# Side-chain changes in a minibinder against the putative regulatory protein ENT26_16975

The surface covered by the binder consisted of largely hydrophobic strands, flanked by helices that mixed nonpolar and charged side chains. It belonged to the putative regulatory protein ENT26_16975 from Chloroflexota, of which the sequence used here may be one domain. The binder was a three-helix protein of 63 residues.

Target sequence: MNVALVHVGFGNVVALNRLLAIVAPESAPVRRLMRHAAERELTIDATCGHKTKAVLVLDTGAIVLSALSPETIANRVRNPRDARAEREPRSETEDL

Starting binder: SEEEEEEVEKDIREFLKEANEYLIEYLQEWGEYGDEEERERAYEKLLSTAKKWFEEVYKEEQQ

The two are predicted to dock like this:
């Protein structure tokens, strides 16, 4: 099944049909959610150790943490060619 | 308790406001060709997920 993907940093991708929303990590409710998810192993960490800038909410009940800003990810959602630009080596050859 | 339920509801509301900005923008960028049923389904899943998470967050903080 061909599913559109969005690149969320460091070679990681998320299927767009799983993505419900993107939020920033700074608000109190989102921070509480992030703590809860981490404690219950519902967190997929795609930051590779960099600062979390976006929290992607999935329909599976999991969250994905990304070092890309919500605006950057949203732009990639709007342009599926960028989501498939995984052949661009920046994420695979850099520690970003 | 009533205070716990009000705090959970407030968290859900704030979370949905933030998430709705990107959900709405996503659908508007693709929405002329998008399916309205899928948009509604995505919102309902977000609401259901948020309710579950924040109710569980509160219960764990009581421990």
């Amino acid at each position: 099944m061909n599913v559109a993907l969005v690149h969320v940093g460091f070679g990681n991708v998320v299927a767009l049909n799983r993505l419900l929303a993107i939020v920033a990590p700074e608000s109190a409710p989102v921070r509480r959610l992030m703590r809860h998810a981490a404690e219950r192993e519902l967190t997929i960490d795609a930051t590779c150790g960099h600062k979390t800038k976006a929290v992607l909410v999935l329909d599976t009940g999991a969250i994905v943490l990304s070092a890309l800003s919500p605006e950057t990810i949203a732009n990639r959602v709007r342009n599926p060619r960028d989501a498939r630009a995984e052949r661009e080596p920046r994420s695979e050859t850099e520690d970003l | 308790s009533e205070e716990e339920e009000e705090e959970v509801e407030k968290d859900i509301r704030e979370f949905l406001k933030e998430a709705n900005e990107y959900l709405i923008e996503y659908l508007q960028e693709w929405g002329e060709y998008g399916d309205e049923e899928e948009r509604e389904r995505a919102y309902e899943k977000l609401l259901s997920t948020a309710k579950k998470w924040f109710e569980e967050v509160y219960k764990e903080e009581q421990q």

All structures, and all gains, losses or unchanged outcomes, were computational estimates rather than measurements. Each trial altered the current lead, initially the starting binder, and was compared with it. Changed residues always belong to the binder, and their contact partners to the target.

## Trial 1: E18G/W53Y/V57K

Glu18 hydrogen-bonded to target Ser27. Trp53 lay against target Leu33, Val57, Gly61, Ala62 and Ile63, with a hydrogen bond to the Gly61 backbone, while binder Val57 met Arg32 and His36. Much weaker binding was computed, and the variant could not be placed reliably. Glycine may have loosened the first helix, and lysine may have been repelled by target Arg32.

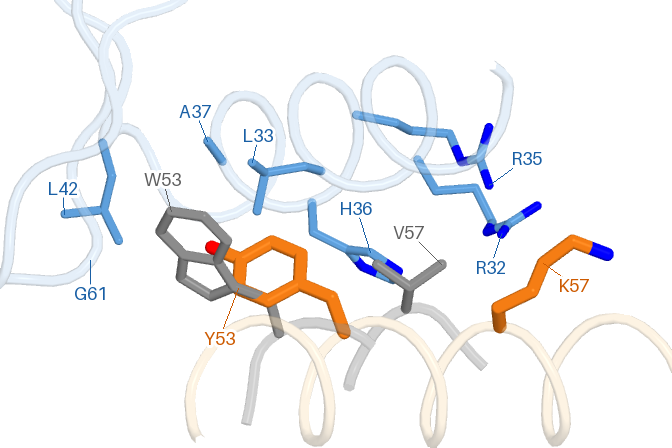
W53Y/V57K near target Arg32, Leu33, His36 and Gly61, with old side chains in gray, new ones in orange and target residues in blue. Here and below, any dashes link polar atoms that lie close in one sampled model; the text goes by what most predictions agree on, which may be fewer bonds.

## Trial 2: F15A/E29A/T49N

Phe15 rested on target Val23, Val30, Leu33 and Val57. Glu29 had no lasting partner, and Thr49 grazed target Leu20, Val57 and Leu58. With these changes, the binder was predicted to bind worse, and its position was uncertain. Removing the phenyl ring plausibly left a hydrophobic pocket unfilled.

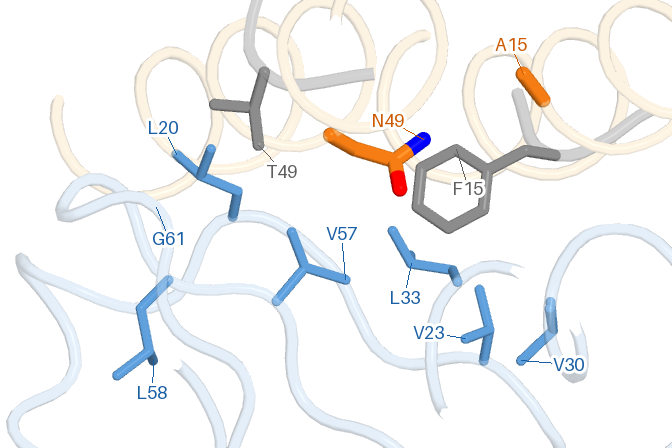
F15A/T49N, overlaid on the lead's pose, near target Leu20, Val23, Val30, Leu33 and Val57.

## Trial 3: Y22R/E60D

Tyr22, in a loop, contacted target Ile22, Pro70, Glu71 and Ala74 and hydrogen-bonded to Glu71. Glu60 bonded to target His36 and formed a salt bridge with Arg40, despite the like charge of nearby Glu39. The variant was predicted to reduce affinity sharply, with no dependable binding mode. Arginine may have replaced the aromatic ring poorly, and aspartate may have fallen short of Arg40.

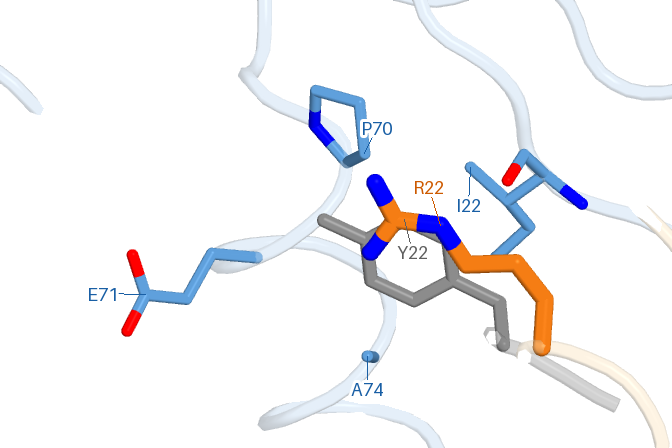
Y22R beside target Ile22, Pro70, Glu71 and Ala74.

## Trial 4: E14K/E60R

Glu14 leaned on target Pro29, and Glu60 paired with His36 and Arg40. Predicted affinity declined steeply from the current lead, and no trustworthy complex emerged. Both changes reversed a charge beside an arginine-rich target helix, making repulsion a likely cause.

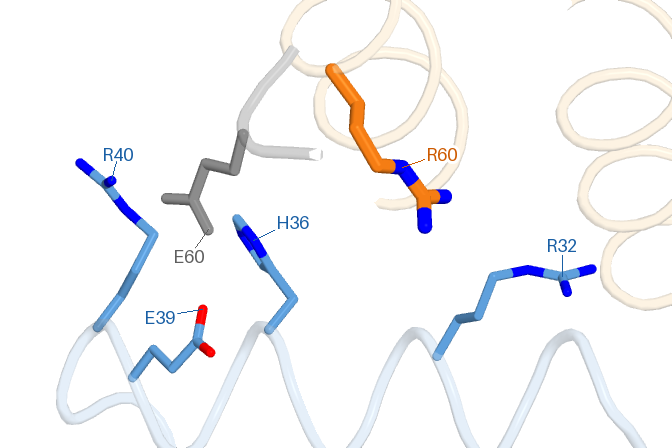
E60R, overlaid on the lead's pose, near target His36, Glu39 and Arg40.

## Trial 5: L23I/E29Q/V57Q

Leu23 brushed target Leu20, Glu29 had no regular contact, and binder Val57 sat against Arg32 and His36. Computed binding was weaker, and the new contacts could not be established. Polar glutamine may have suited the flat histidine ring and the arginine's aliphatic stem less well than valine.

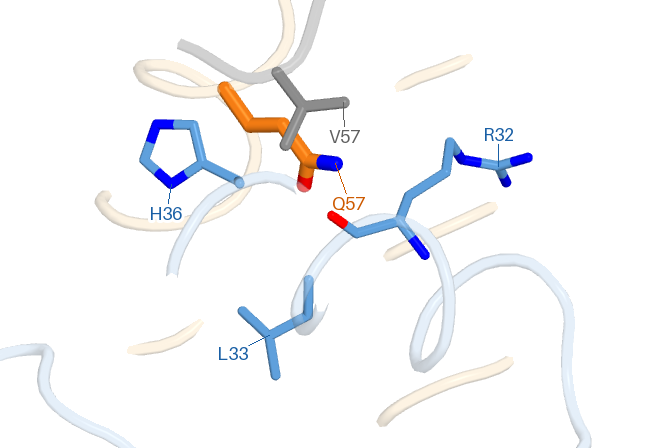
V57Q beside target Arg32, Leu33 and His36.

## Trial 6: F54H/V57Y

Phe54 covered target Pro29 and Leu33, near binder Val57 on Arg32 and His36. The changed binder was expected to bind far worse, and its orientation was unresolved. Histidine brought polarity to a nonpolar patch, while tyrosine may have been too bulky.

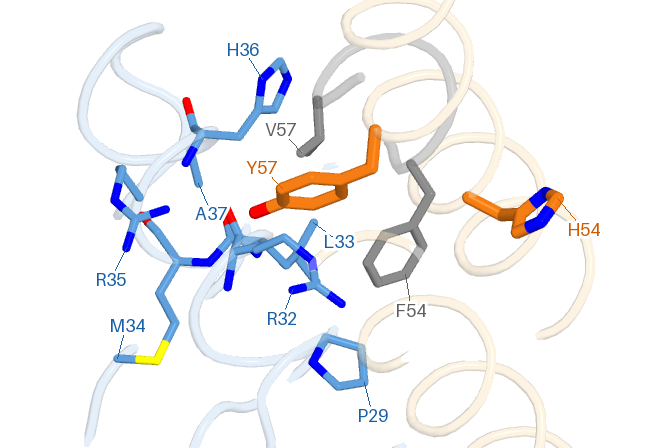
F54H/V57Y, overlaid on the lead's pose, near target Pro29, Arg32, Leu33 and His36.

## Trial 7: F15V/Y26F

Phe15 occupied the hydrophobic cluster around target Val23 and Leu33, whereas Tyr26 made no persistent contact. The pair was modelled as strongly affinity-reducing and gave no reliable structure of the complex. Valine, although hydrophobic, probably lacked the ring's reach and favored a helix less.

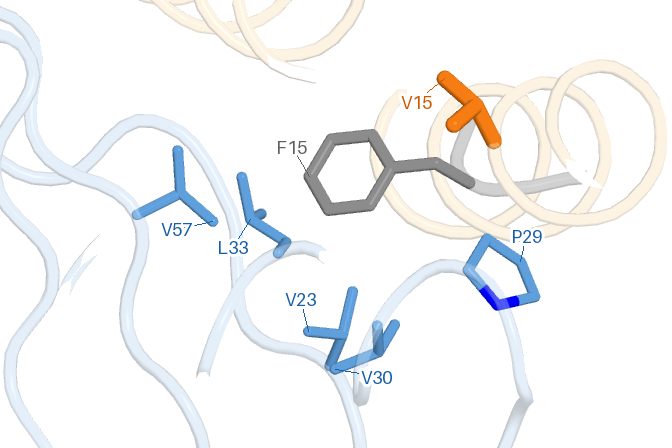
F15V, overlaid on the lead's pose, among target Val23, Val30, Leu33 and Val57.

## Trial 8: D11E/A42F

Asp11 touched target Pro29 and formed a salt bridge with Arg32, while Ala42 had no stable partner. The prediction fell far below the current lead, leaving the binder's placement in doubt. Charge was preserved, so the longer acid may have fitted badly, or phenylalanine may have crowded the binder's fold.

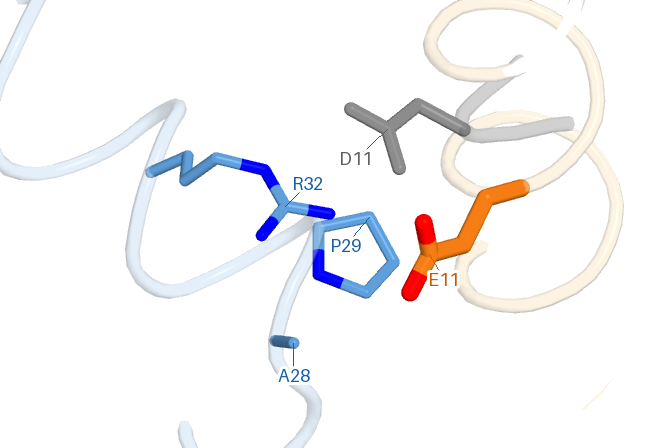
D11E, overlaid on the lead's pose, near target Pro29 and Arg32.

## Trial 9: K45Y/V57E

Lys45 lay along target Leu20, and binder Val57 adjoined Arg32 and His36. Much weaker binding was calculated, without a credible binding geometry. Glutamate might have paired with Arg32, but any such attraction apparently failed to offset lost nonpolar packing or the added tyrosine.

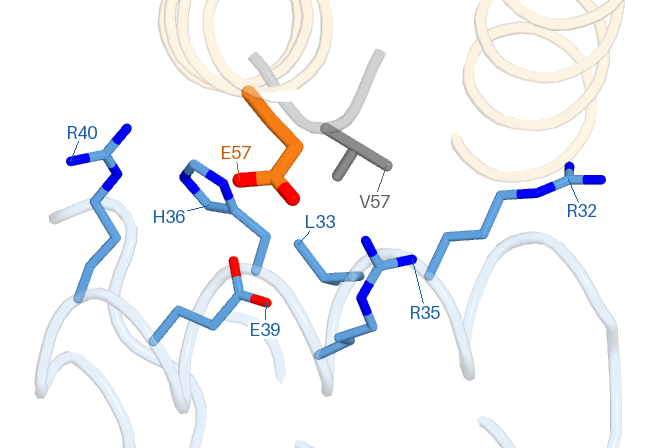
V57E near target Arg32, Arg35 and His36.

## Trial 10: D11Y/E61Y

Asp11 paired with target Arg32 beside Pro29, and Glu61 skimmed Arg32 and Arg35. With both tyrosines in place, the binder was predicted to bind far worse and could not be located with confidence. Losing two acids beside target arginines probably weakened electrostatic attraction.

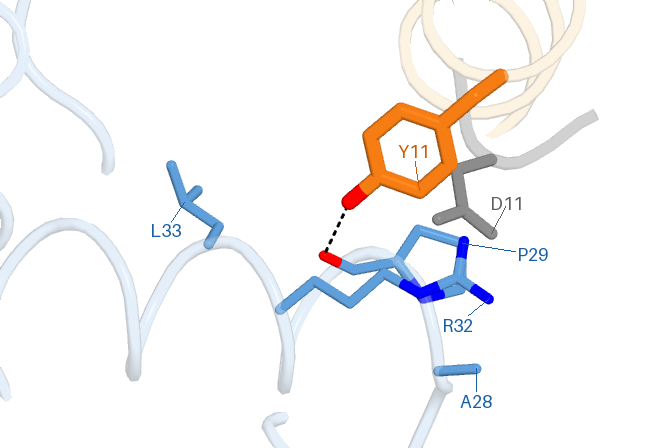
D11Y near target Pro29, Arg32 and Leu33.

## Trial 11: D11Q/K45G

Asp11 supplied the salt bridge to target Arg32, and Lys45 contacted Leu20. The variant greatly reduced predicted affinity, and its interface was undefined. Neutral glutamine could not form a salt bridge, and glycine may have destabilized the third helix.

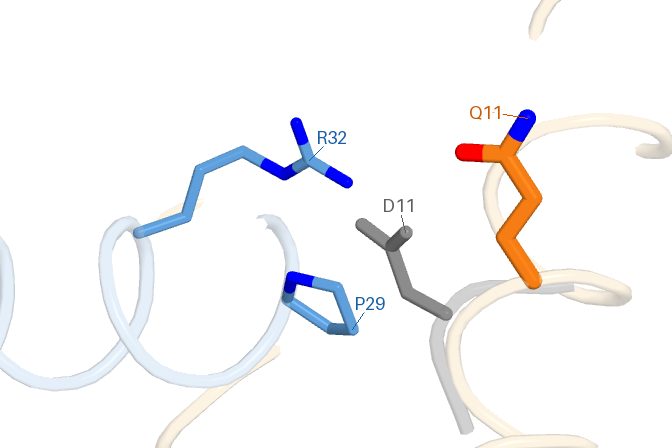
D11Q, overlaid on the lead's pose, beside target Pro29 and Arg32.

## Trial 12: F15V/Y26F/E61F

Phe15 filled the target's hydrophobic cluster, Tyr26 lacked a consistent partner, and Glu61 lightly touched Arg32 and Arg35. Computed affinity dropped far below the current lead, with no convincing arrangement of the chains. Adding E61F thus did not rescue F15V/Y26F, whose likeliest defect remained the missing ring at position 15.

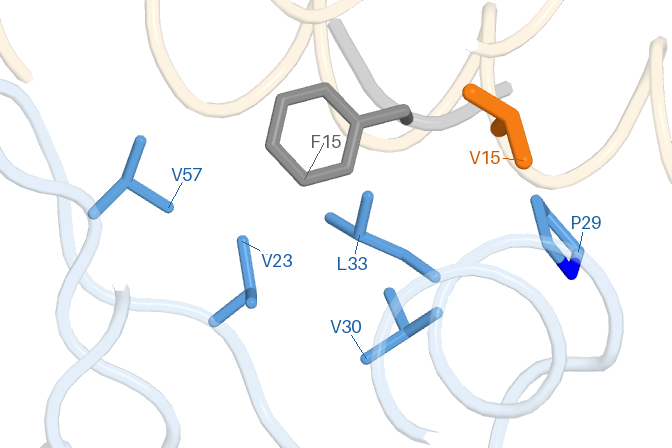
F15V, overlaid on the lead's pose, near target Val23, Pro29, Val30 and Leu33.

## Trial 13: D11N/Y22A/E61D

Asp11 bridged to target Arg32, Tyr22 spanned Ile22, Pro70, Glu71 and Ala74, and Glu61 just reached Arg32 and Arg35. Computed binding was much weaker, and the binding mode was uncertain. Asparagine kept aspartate's shape without its charge, and alanine removed the ring and hydroxyl, so two anchors may have failed together.

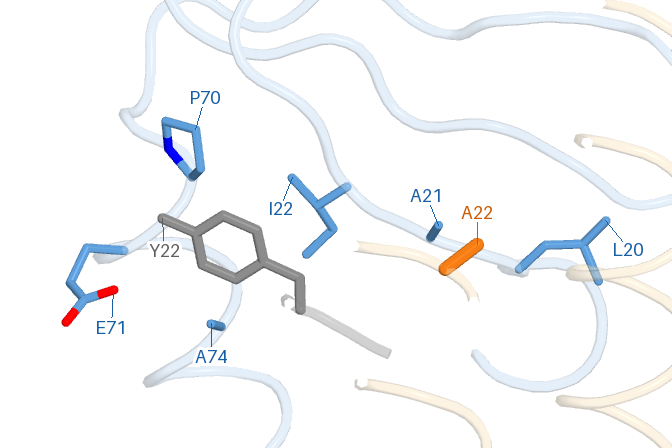
Y22A near target Ile22, Pro70, Glu71 and Ala74.

## Trial 14: T49V/W53A

Thr49 only grazed target Leu20, Val57 and Leu58, whereas Trp53 packed broadly from Leu33 to the strand around Gly61 and hydrogen-bonded to its backbone. With these changes, the binder was predicted to bind better, and the variant became the current lead.

Val49 now rested on target Gly61, while Ala53 scarcely reached Leu33 and His36. Binder Leu27 gained contact with target Val77, and Glu60 lost its hydrogen bond to His36. The tryptophan was dispensable here despite its extensive contacts. Removing its bulk may have let the binder settle differently, and replacing threonine's hydroxyl with a methyl may have suited the nonpolar strands, but the two effects were not separated.

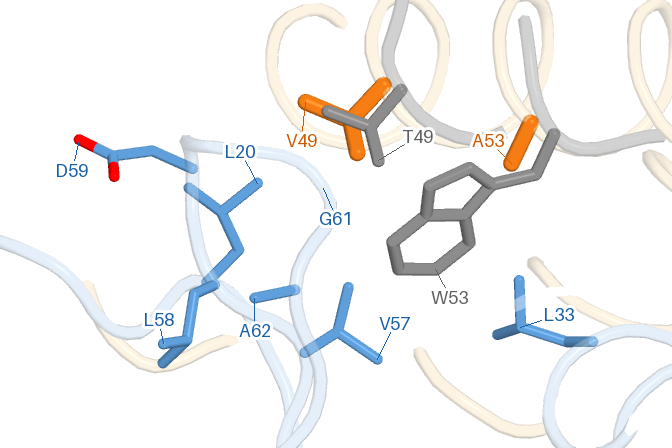
T49V/W53A near target Leu20, Leu33, Val57, Asp59 and Gly61.

## Trial 15: E14N/E56I

In the new lead, Glu14 touched target Pro29, and Glu56 both contacted and hydrogen-bonded to His36. The pair was modelled as strongly affinity-reducing, with no reliable placement. Isoleucine could not keep that hydrogen bond, and both changes removed negative charge facing a basic helix, which may explain the loss.

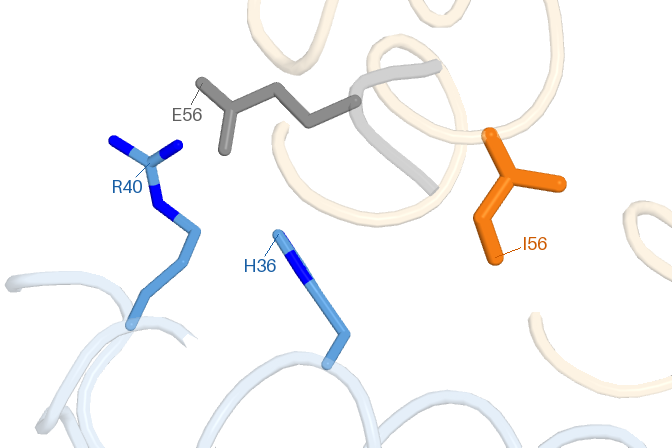
E56I, overlaid on the lead's pose, beside target His36 and Arg40.

## Trial 16: A19P/V57I

Ala19 lightly touched target Ala21, Ile22 and Val23, and binder Val57 now packed only against His36. Predicted affinity declined sharply from the current lead, and the complex was poorly defined. Proline, which lacks a backbone amide hydrogen, probably distorted the first helix near Phe15 and Glu18.

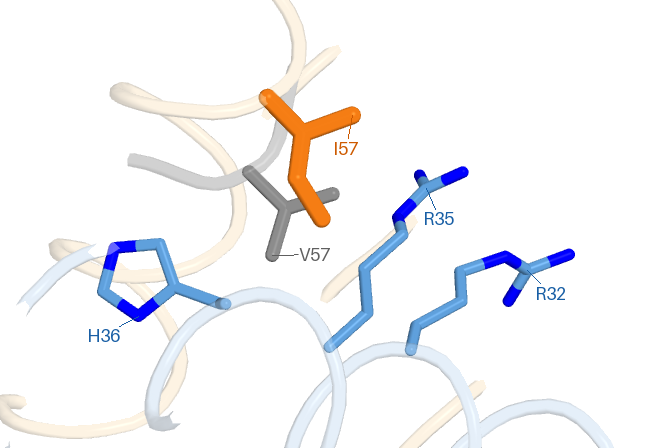
V57I near target Arg32, Arg35 and His36.

## Trial 17: L16M/E32D/V57I

Neither Leu16 nor the loop residue Glu32 had a lasting target contact, while binder Val57 lay on His36. Much tighter binding was computed, and all three changes were carried into the current lead.

Asp32 packed against target Arg78 and formed a salt bridge with it, Ile57 reached both Arg32 and His36, and Met16 still had no regular partner. Binder Ile24 gained contact with target Ala21, and Glu60 recovered its bond to His36. Binder Leu27, Lys45 and Phe54 lost their contacts with Val77, Leu20 and Leu33, respectively. The new ion pair and the slightly larger hydrophobic side chain plausibly both helped, though neither was tested alone. Isoleucine's presence here also pointed to proline as the problem in trial 16.

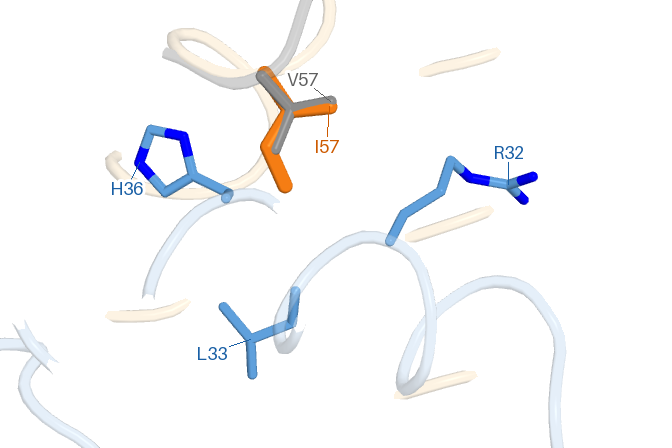
V57I beside target Arg32, Leu33 and His36.

## Trial 18: Q28G/W30L

In the second helix, Gln28 lay against target Leu16, whereas Trp30 had no consistent target contact. The changed binder was expected to bind far worse. Neither new residue held a contact, and although Lys45 regained Leu20, binder Tyr22 lost its backbone hydrogen bond to Ile22 and its packing and hydrogen bond with Glu71. A more flexible or less well supported helix may have displaced the preceding loop.

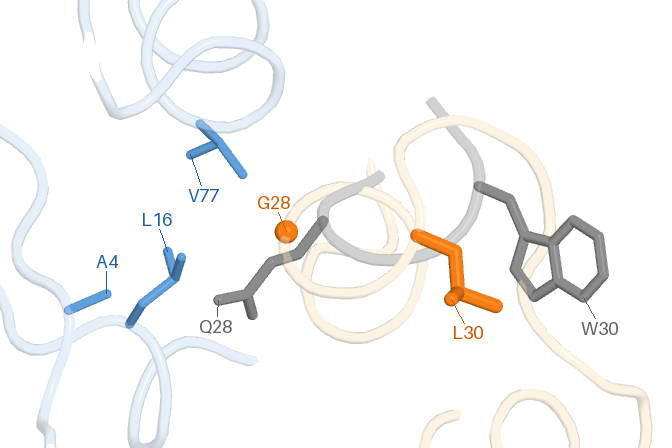
Q28G/W30L near target Ala4, Leu16 and Val77.

## Trial 19: W30L/E55L

Neither Trp30 nor Glu55 touched the target persistently. The variant was predicted to reduce affinity greatly. Leu30 reached target Arg78, Leu55 found no partner, and Lys45 again met Leu20. However, binder Asp32 lost its packing and salt bridge with Arg78, and Tyr22 no longer packed on Glu71. Both W30L variants disturbed Tyr22, suggesting that tryptophan supported this region indirectly, although neither isolated the change.

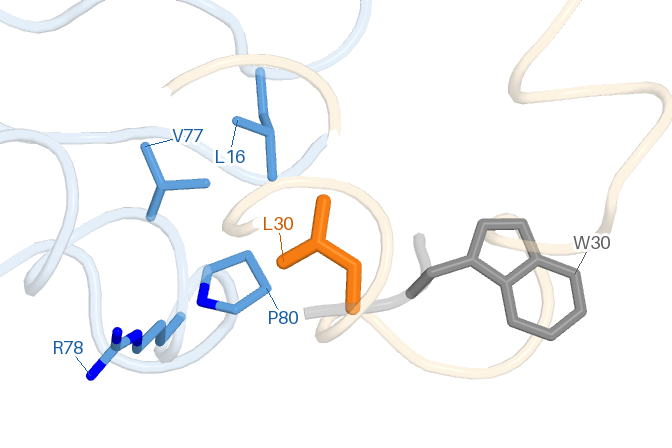
W30L near target Val77, Arg78 and Pro80, with the earlier binder overlaid on the new pose.

## The resulting design and the target's preferences

The best design came from trial 17 and carried L16M/E32D/T49V/W53A/V57I. It was predicted to bind far better than the starting binder, with a confidently modelled interface.

Final binder: SEEEEEEVEKDIREFMKEANEYLIEYLQEWGDYGDEEERERAYEKLLSVAKKAFEEIYKEEQQ

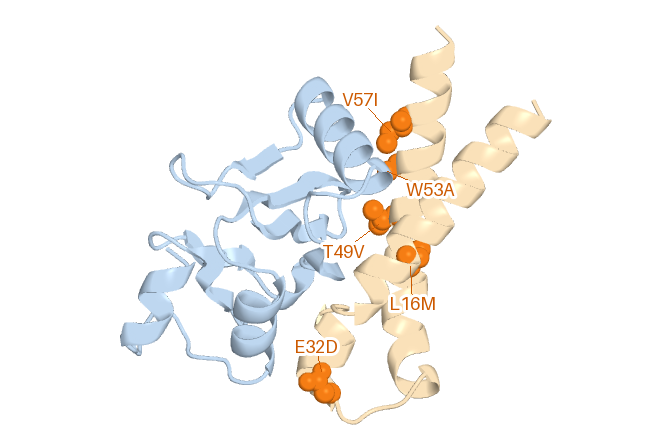
The final complex, with the target in pale blue, the binder in pale orange and the changed side chains as orange spheres.

Every trial combined changes, so preferences at single positions remained inferences. At the hydrophobic center, the predictions favored a large aromatic residue at binder position 15, against target Val23, Val30, Leu33 and Val57. Aliphatic Ile24, Leu46 and Val49 covered the region around target Leu20, and Phe54 covered Pro29. Binder Tyr22 offered a ring and a hydrogen bond at target Glu71, and both it and Ile24 made backbone hydrogen bonds to the target strand. A medium, branched hydrophobic residue suited binder position 57, against Arg32 and His36, while alanine sufficed at position 53 alongside Val49.

Around this center, the predictions favored acids of suitable length: binder Asp11 for target Arg32, Asp32 for Arg78, Glu60 for His36 and Arg40, Glu56 beside His36, and Glu18 for Ser27. They disfavored variants that neutralized or reversed the acids facing the basic helix, shrank Phe15, replaced Tyr22 or Trp30, put polar, charged or aromatic side chains at position 57, or introduced glycine or proline into the binder's helices.